Student: A tyrosine sits amid the loops and helices of this site on a CoA-binding domain-containing protein.

The target reads: MDEKLIKKFLDKGNIFAVVGASKDPNKYGYQVYKDLREAGYEVYPVNPNAEEILSDKCYSGLEDLPAKPGVVNVVVPPKVTEEIVKTCRRLGITRVWMQPGSESETAVKFCEDNGIDVVHGVCVMVERRSRM

The starting minibinder, 93 residues long, reads: SLSRVYDLFMDALEEVEDYVAAVGEDNMTKAQKKKVLKMIRKINALGNEFLENYRLGRSDDPEATAKRYKRETVKQMNKLYGYLFKFQDHSDY

Backbone model:
Amino acid sequence: MDEKLIKKFLDKGNIFAVVGASKDPNKYGYQVYKDLREAGYEVYPVNPNAEEILSDKCYSGLEDLPAKPGVVNVVVPPKVTEEIVKTCRRLGITRVWMQPGSESETAVKFCEDNGIDVVHGVCVMVERRSRM
Amino acid sequence: SLSRVYDLFMDALEEVEDYVAAVGEDNMTKAQKKKVLKMIRKINALGNEFLENYRLGRSDDPEATAKRYKRETVKQMNKLYGYLFKFQDHSDY
């Protein structure tokens, strides 16, 4: 695990997108989105099946965001992550954080082969809180 | 501060306990629930050890104690979140 990379991803100047954000408080994606929002990050929720999360507009896809995120955090099944990283390459997004359970070897390799910095195997909430 | 880290982790653990209760028997086997509870007990034990050794001054090296608590708790929390993700319904993404 590259501590300098994690620190770079967690810089408060980074805009985050949370792909797999949820309005269900029992879901991992709800907790991730809420944690980043309450920590003061500029963060956009992305979920094609929700219109609003925590009273914020929810976007159908990364293409629809009002600003290019510096970090895309994915909290979706691995097969979905594999599609999201392809979209990240198309949009020139260079930092992807795959939540525990969302990674696949294919998605990680795609990021590495395409100049996308990737953090995986660790939770953004845990790593953020450990540095407070 | 490390005291704030402890409080934030204990809040996160409470959220996970609520998740386990809300998911219930339908999404996990008895063995899987036992594993989750064991992981939760381990995180609580790390917190109790931190409180005794760091905050109550019972450690010869309180800075090393606090650093170990953070490192081990981060490790266990990451494992717990990854394990629990397997049992969530992902149909609403």

How do they meet?

Tutor: Every structure here is predicted, and every verdict on binding is computed from those structures, not measured. That tyrosine, the target's Tyr28, meets Tyr81 and Phe85 of the binder's third helix, and Gln88 just beyond. The same helix lies along the target's Val126, the first helix reaches its Arg129 and Met132, and the tail runs past its Lys27.

Student: What does H90D do?

Tutor: Predicted binding stays about the same. Histidine and aspartate in this tail position both rest against the target's Pro77, so the ring seems dispensable. The starting design remains the current lead.

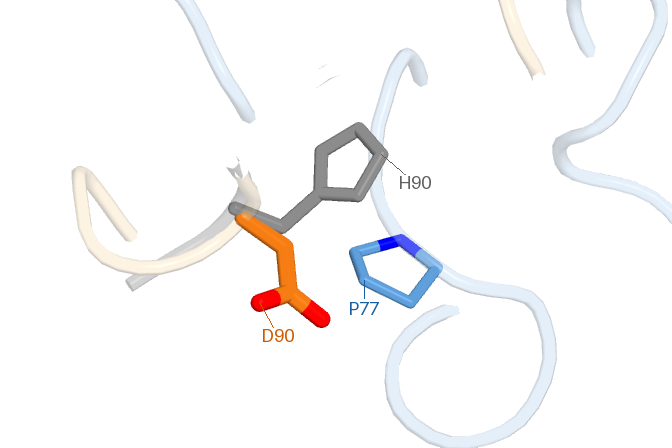
H90D beside the target's Pro77, with the old side chain gray, the new one orange and target residues blue. Each close-up shows one of several predicted models, with close polar atoms joined by dashes; the text follows the consensus of the predictions, so the two can differ.

Student: And R4L+F85Q?

Tutor: No real difference in binding is predicted, and neither change is kept. Leucine in the first helix touches the target's Met132 as arginine does. Gln85 keeps the target's Tyr28 and Gly101 but trades Val75 and Val76 for Pro100.

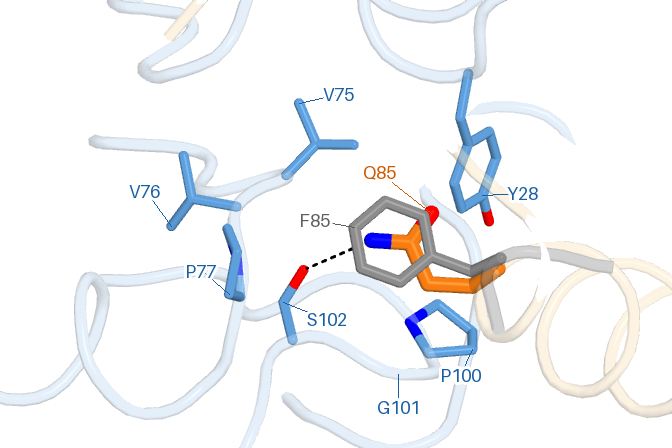
F85Q among the target's Tyr28, Val75, Val76, Pro100 and Gly101.

Student: What about A22D+F85W?

Tutor: Modelled binding is level, so the current lead stands. Asp22 hydrogen-bonds to the target's Asn26, while Trp85 keeps phenylalanine's contacts and bonds to the target's Gly101 backbone. The binder's Asp92 loses its bond to the target's Asn47, which may offset those gains.

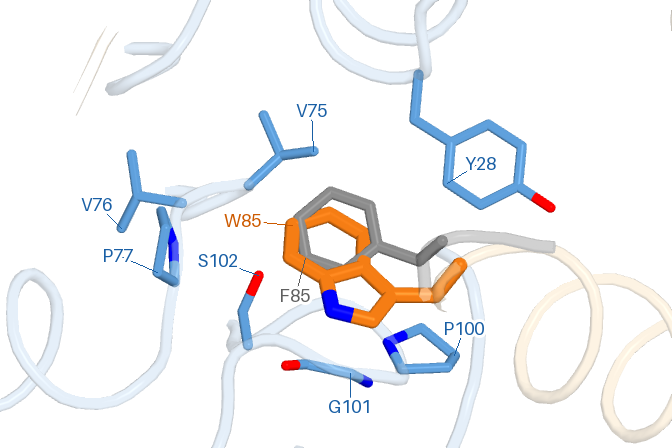
F85W among the target's Tyr28, Val75, Val76 and Gly101.

Student: How does S1T fare?

Tutor: It leaves predicted binding much as it is and is dropped. Serine only grazes the target's Met132, whereas threonine hydrogen-bonds to it backbone to backbone. A bond at a chain end, which is often mobile, may be worth little.

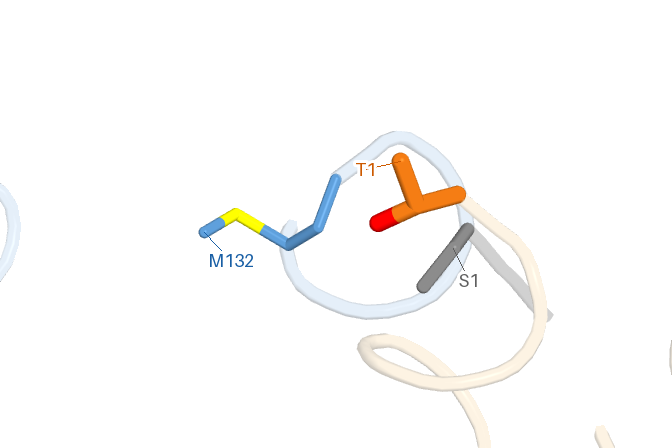
S1T beside the target's Met132.

Student: What happens with A12E+N78L?

Tutor: This variant is predicted to weaken binding greatly. In the current lead, Ala12 just brushes the target's Arg129, while Asn78, on the third helix, lies against its Val122 and Val126 and hydrogen-bonds to its Glu127 and Cys123 backbone. Leucine's side chain cannot make those bonds. But the variant cannot be placed reliably on the target, and either change could be responsible.

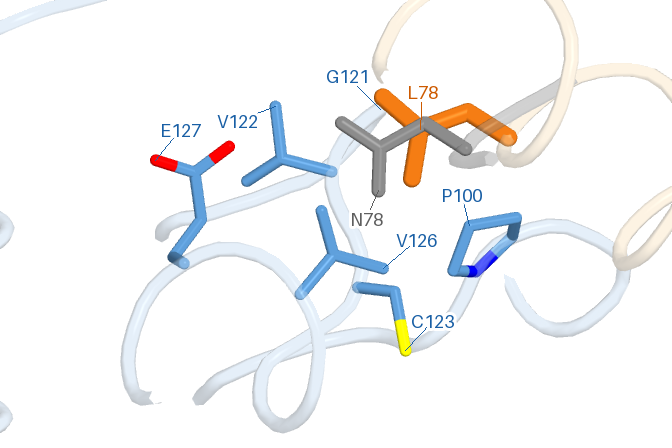
N78L with the target's Val122, Cys123, Val126 and Glu127.

Student: What does A22S+D92Y do?

Tutor: Predicted binding is about even, so neither change is carried forward. On the first helix, Ser22 hydrogen-bonds to the target's Asn26, which alanine hardly reaches. In the tail, Tyr92 gives up aspartate's salt bridge to the target's Lys27, keeps the backbone bond to its Asn47 and leans on its Asn49. The backbone of the binder's Tyr93 now bonds to that lysine, perhaps making up for the lost charge pair.

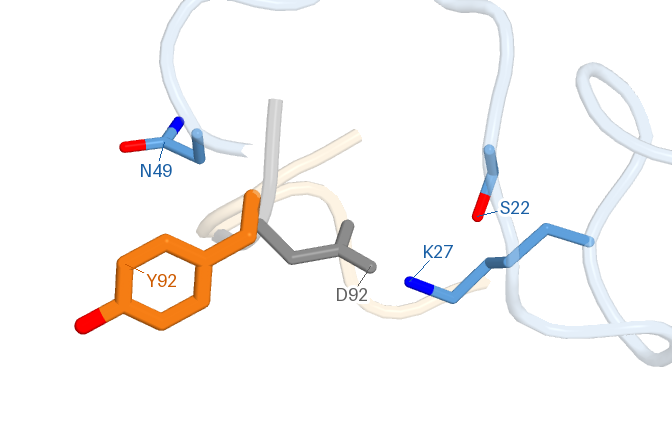
D92Y with the target's Ser22, Lys27 and Asn49.

Student: And L8Q+N78V?

Tutor: Binding is predicted to hold steady, and the current lead stays. Gln8 preserves leucine's contacts with the target's Arg129 and Met132. Val78 gives up both of asparagine's hydrogen bonds and sits against the target's Pro100 and Val122. Those bonds therefore look dispensable, at least in this pairing, and their loss alone hardly explains the result for A12E+N78L.

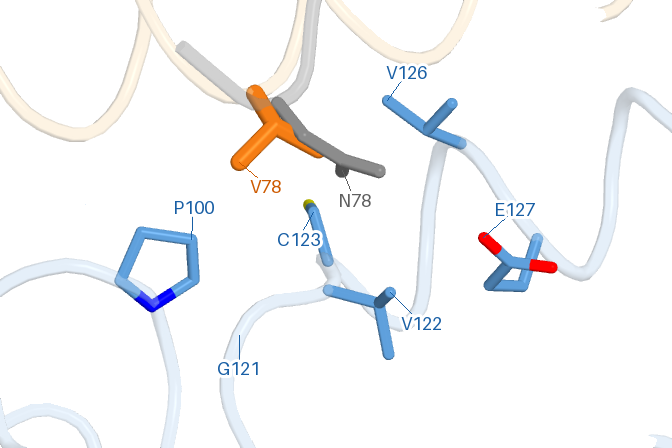
N78V with the target's Pro100, Val122, Cys123 and Glu127.

Student: What comes of Y19N+K70Q?

Tutor: Weaker binding is predicted. On the first helix, Tyr19 leans on the target's Asn26, whereas the smaller asparagine only skims its Tyr28. Gln70 keeps lysine's bond to the target's Ser130 backbone but loses the snug contact there. The binder's Val5, Leu8 and Phe9 also shed contacts, so looser packing may be the cause.

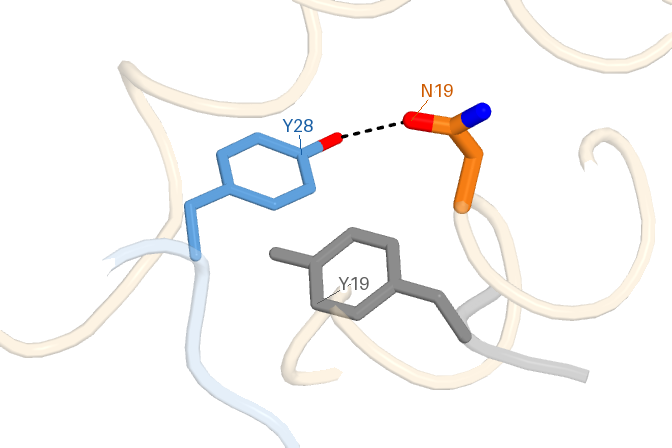
Y19N near the target's Tyr28, with the old binder laid onto the new pose.

Student: What about S1A?

Tutor: Predicted binding hardly moves, and serine stays. Either residue scarcely reaches the target's Met132, suggesting that this terminal side chain contributes little.

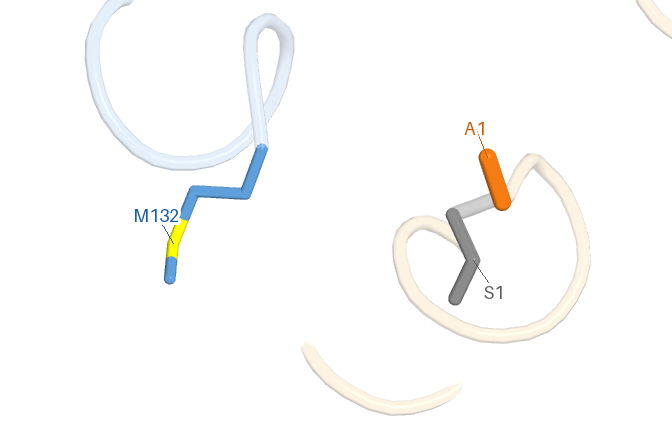
S1A beside the target's Met132.

Student: How does T29D+P62S fare?

Tutor: The pair is predicted to strengthen binding and becomes the current lead. Both positions lie in binder loops, with no lasting target contact before or after. Elsewhere, the binder's Tyr19 gains the target's Tyr28, while the binder's Val5, Leu8 and Phe9 lose contacts. Altered loops might let the helices settle differently, but the contacts do not explain the gain.

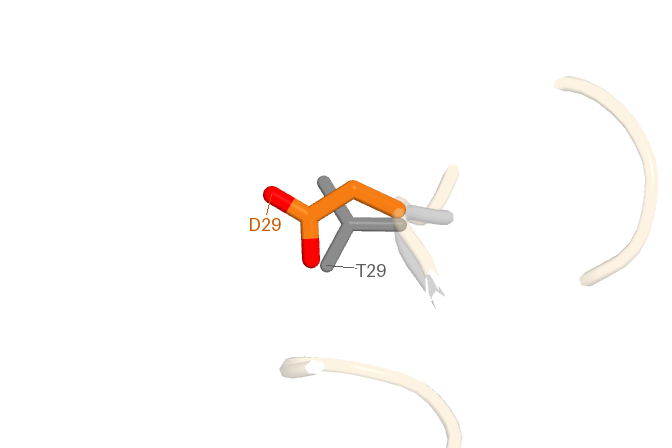
T29D, with no target residue close enough to draw.

Student: And R55V+L84K?

Tutor: Stronger binding is predicted, and both changes are carried forward. Neither old residue holds a steady contact. Now Val55, on the second helix, nestles against the target's Ser130 and Met132, a small nonpolar side chain suiting the methionine. Lys84, on the third, lies along the target's Tyr28 and bonds to its Asn26 backbone, as suits a long carbon chain tipped with a hydrogen-bond donor.

More of the second helix joins in: Arg41, Asn48 and Leu51 reach the target's Asn26, Arg129 and Ser130 respectively, while first-helix contacts recede. That exchange may underlie the gain, though neither change can be credited alone.

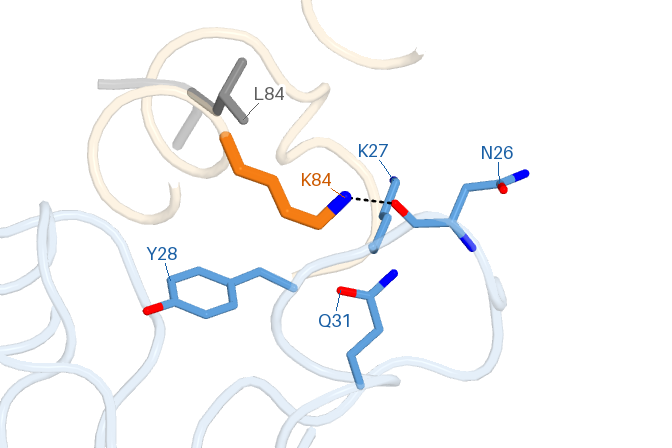
L84K with the target's Asn26, Lys27, Tyr28 and Gln31.

Student: What does T73V do?

Tutor: It is predicted to strengthen binding, making this variant the current lead. Neither residue at this third-helix position steadily touches the target, and the binder's Lys70 loses its bond to the target's Ser130 backbone, so the contacts offer no explanation. Valine replaces threonine's hydroxyl with a methyl, which might suit the binder's own fold.

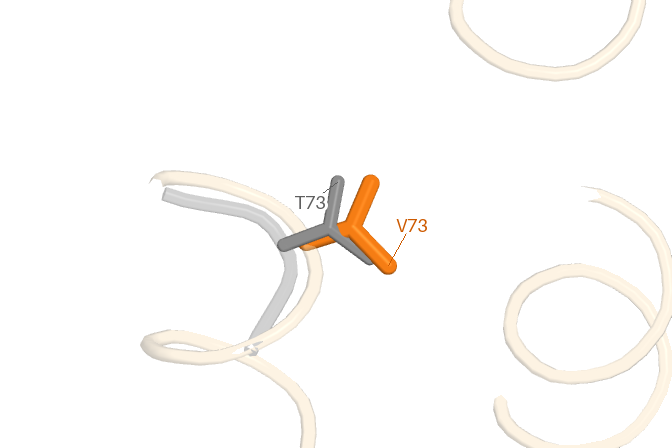
T73V, with no target residue near enough to show.

Student: What about M77Y+G82Y?

Tutor: Predicted binding weakens sharply. On the third helix, Tyr77 keeps methionine's contact with the target's Val126 and adds a bond to its Arg129. Tyr82 covers the target's Pro100 and Gly101, where glycine hardly reaches. Yet the binder's Arg41 loses its bond to the target's Asn26, and its Asn48 and Leu51 leave the target's Arg129. The added bulk may displace the second helix, costing more than the new contacts supply.

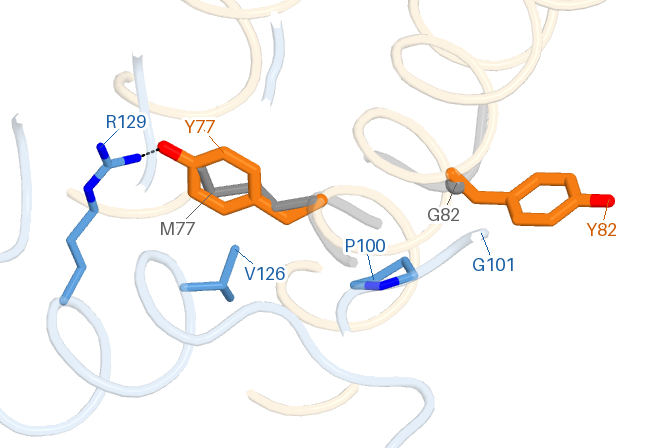
M77Y+G82Y with the target's Pro100, Gly101, Val126 and Arg129.

Student: And Q88R?

Tutor: That single change is predicted to weaken binding greatly. Gln88 rests on the target's Lys27 and bonds to its Tyr28 backbone, while arginine finds no stable partner. The same second-helix contacts vanish too. Arginine is longer and positively charged, so it plausibly fits poorly beside the target's lysine.

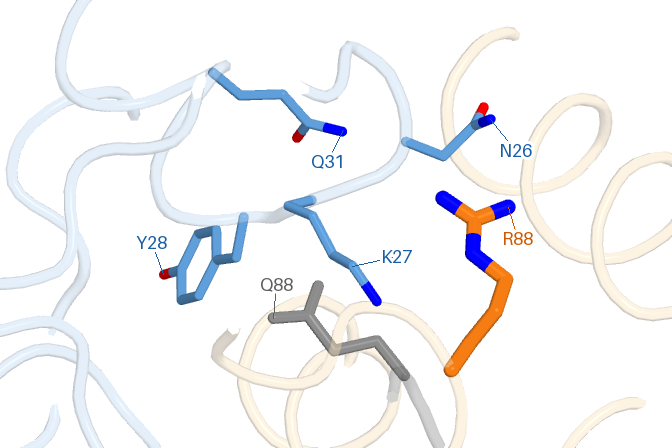
Q88R with the target's Asn26, Lys27, Tyr28 and Gln31.

Student: What happens with V55R+N78Q?

Tutor: Far weaker binding is predicted, with no dependable arrangement of the complex to inspect. Restoring Arg55 removes the valine that meets the target's Met132. Glutamine lengthens the side chain that bonds to the target's Cys123 and Glu127. Position 78 may have little room, which would fit the valine and leucine variants too, but it never changes alone.

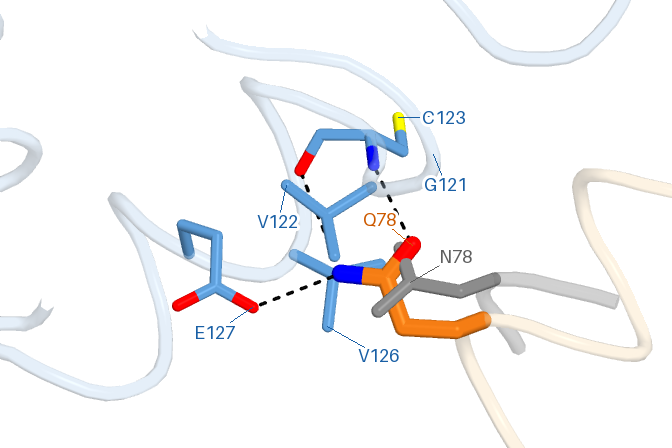
N78Q with the target's Val122, Cys123, Val126 and Glu127.

Student: How does R41H+Y81K fare?

Tutor: It is predicted to weaken binding severely. In the current lead, Arg41 bonds to the target's Asn26 and Pro25 backbone, and Tyr81 fits among its Tyr28, Cys123, Met125 and Val126. Histidine has less reach, and lysine would bring charge into a largely nonpolar patch. Either could hurt, but the variant's placement is too uncertain to show new contacts.

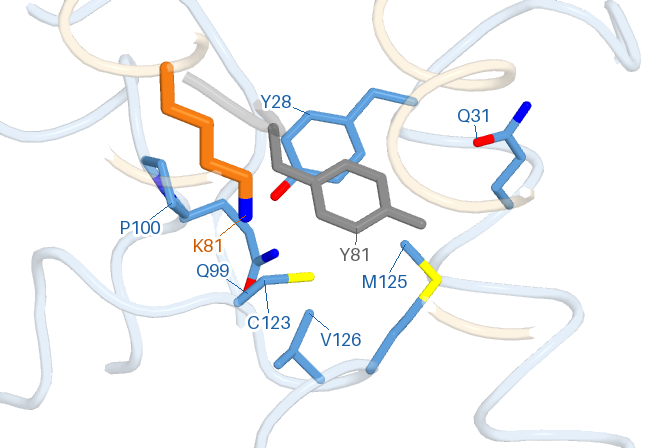
Y81K among the target's Tyr28, Cys123, Met125 and Val126, with the variant laid onto the earlier design's pose.

Student: And F85L+Q88E?

Tutor: Expected binding is essentially unchanged, so the current lead stays. Leu85 retains most of phenylalanine's contacts, including the target's Tyr28, Val75 and Val76. Glu88 keeps glutamine's hold on the target's Lys27 and Tyr28 backbone, although the binder's Asp89 loses its salt bridge to that lysine. Unlike arginine, glutamate matches glutamine's length, which may explain the tolerance.

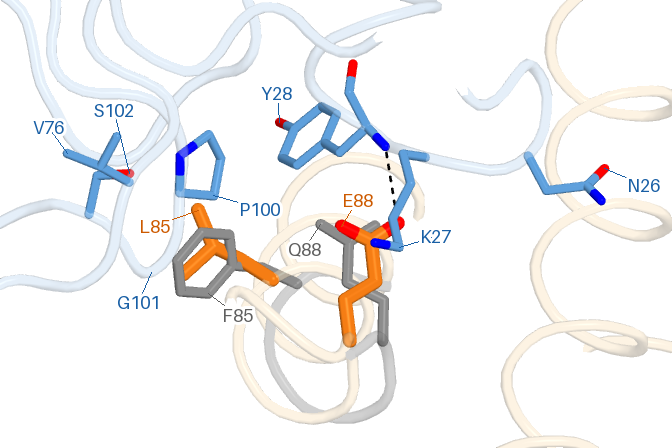
F85L+Q88E with the target's Lys27, Tyr28, Val76, Gly101 and Ser102.

Student: What about K84T+F85Y?

Tutor: Together they are predicted to weaken binding. The short Thr84 loses lysine's contacts with the target's Asn26 and Tyr28. Tyr85 adds bonds to the backbone of the target's Val75 and Val76, but second-helix contacts slip away. Losing lysine's reach is a plausible cause, though the tyrosine may contribute.

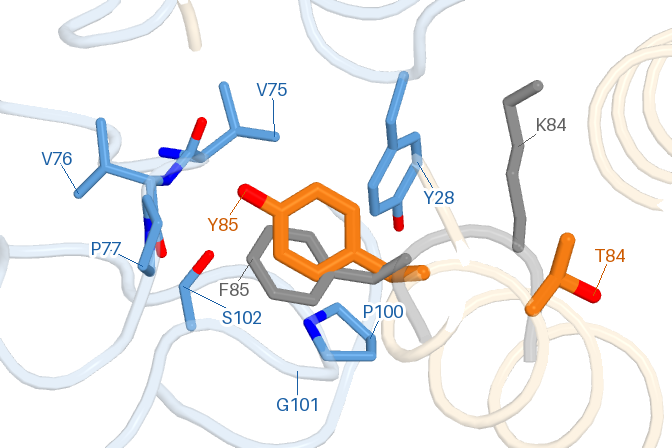
K84T+F85Y with the target's Tyr28, Val75, Val76 and Gly101.

Student: Which design comes out best overall?

Tutor: The one carrying T29D+P62S+R55V+L84K+T73V, which is predicted to bind far more strongly than the start, with a confidently modelled interface.

Its sequence is: SLSRVYDLFMDALEEVEDYVAAVGEDNMDKAQKKKVLKMIRKINALGNEFLENYVLGRSDDSEATAKRYKREVVKQMNKLYGYKFKFQDHSDY

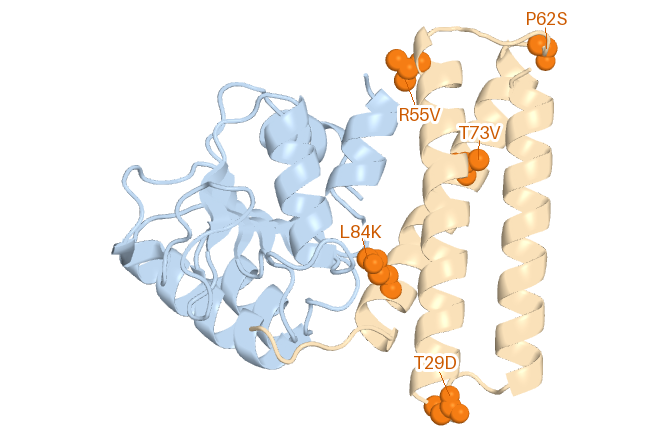
The whole final complex, with the target pale blue, the binder pale orange and side chains that differ from the start as orange spheres.

Student: So what does this target want from a binder?

Tutor: The predictions favor a third helix with nonpolar Val74 and Met77 on the target's Val126, an aromatic Tyr81 between its Tyr28 and Val126, and a compact residue such as asparagine at 78. Binder position 85 accepts several side chains, while 84 appears to suit lysine's reach. At 88, they favor glutamine, or perhaps glutamate, bonding to the target's Tyr28 backbone. In the tail, acidic Asp89 and Asp92 pair with the target's Lys27, and Tyr93 covers its Val19, Val76 and Val80. The second helix supplies a long donor, Arg41, for the target's Asn26, and nonpolar Leu51 and Val55 for the target's stretch from Arg129 to Met132.

They disfavor arginine at binder position 88 most clearly. From paired changes, they also caution against lysine at 81, leucine or glutamine at 78, and tyrosines at both 77 and 82, whose new contacts come with losses along the second helix.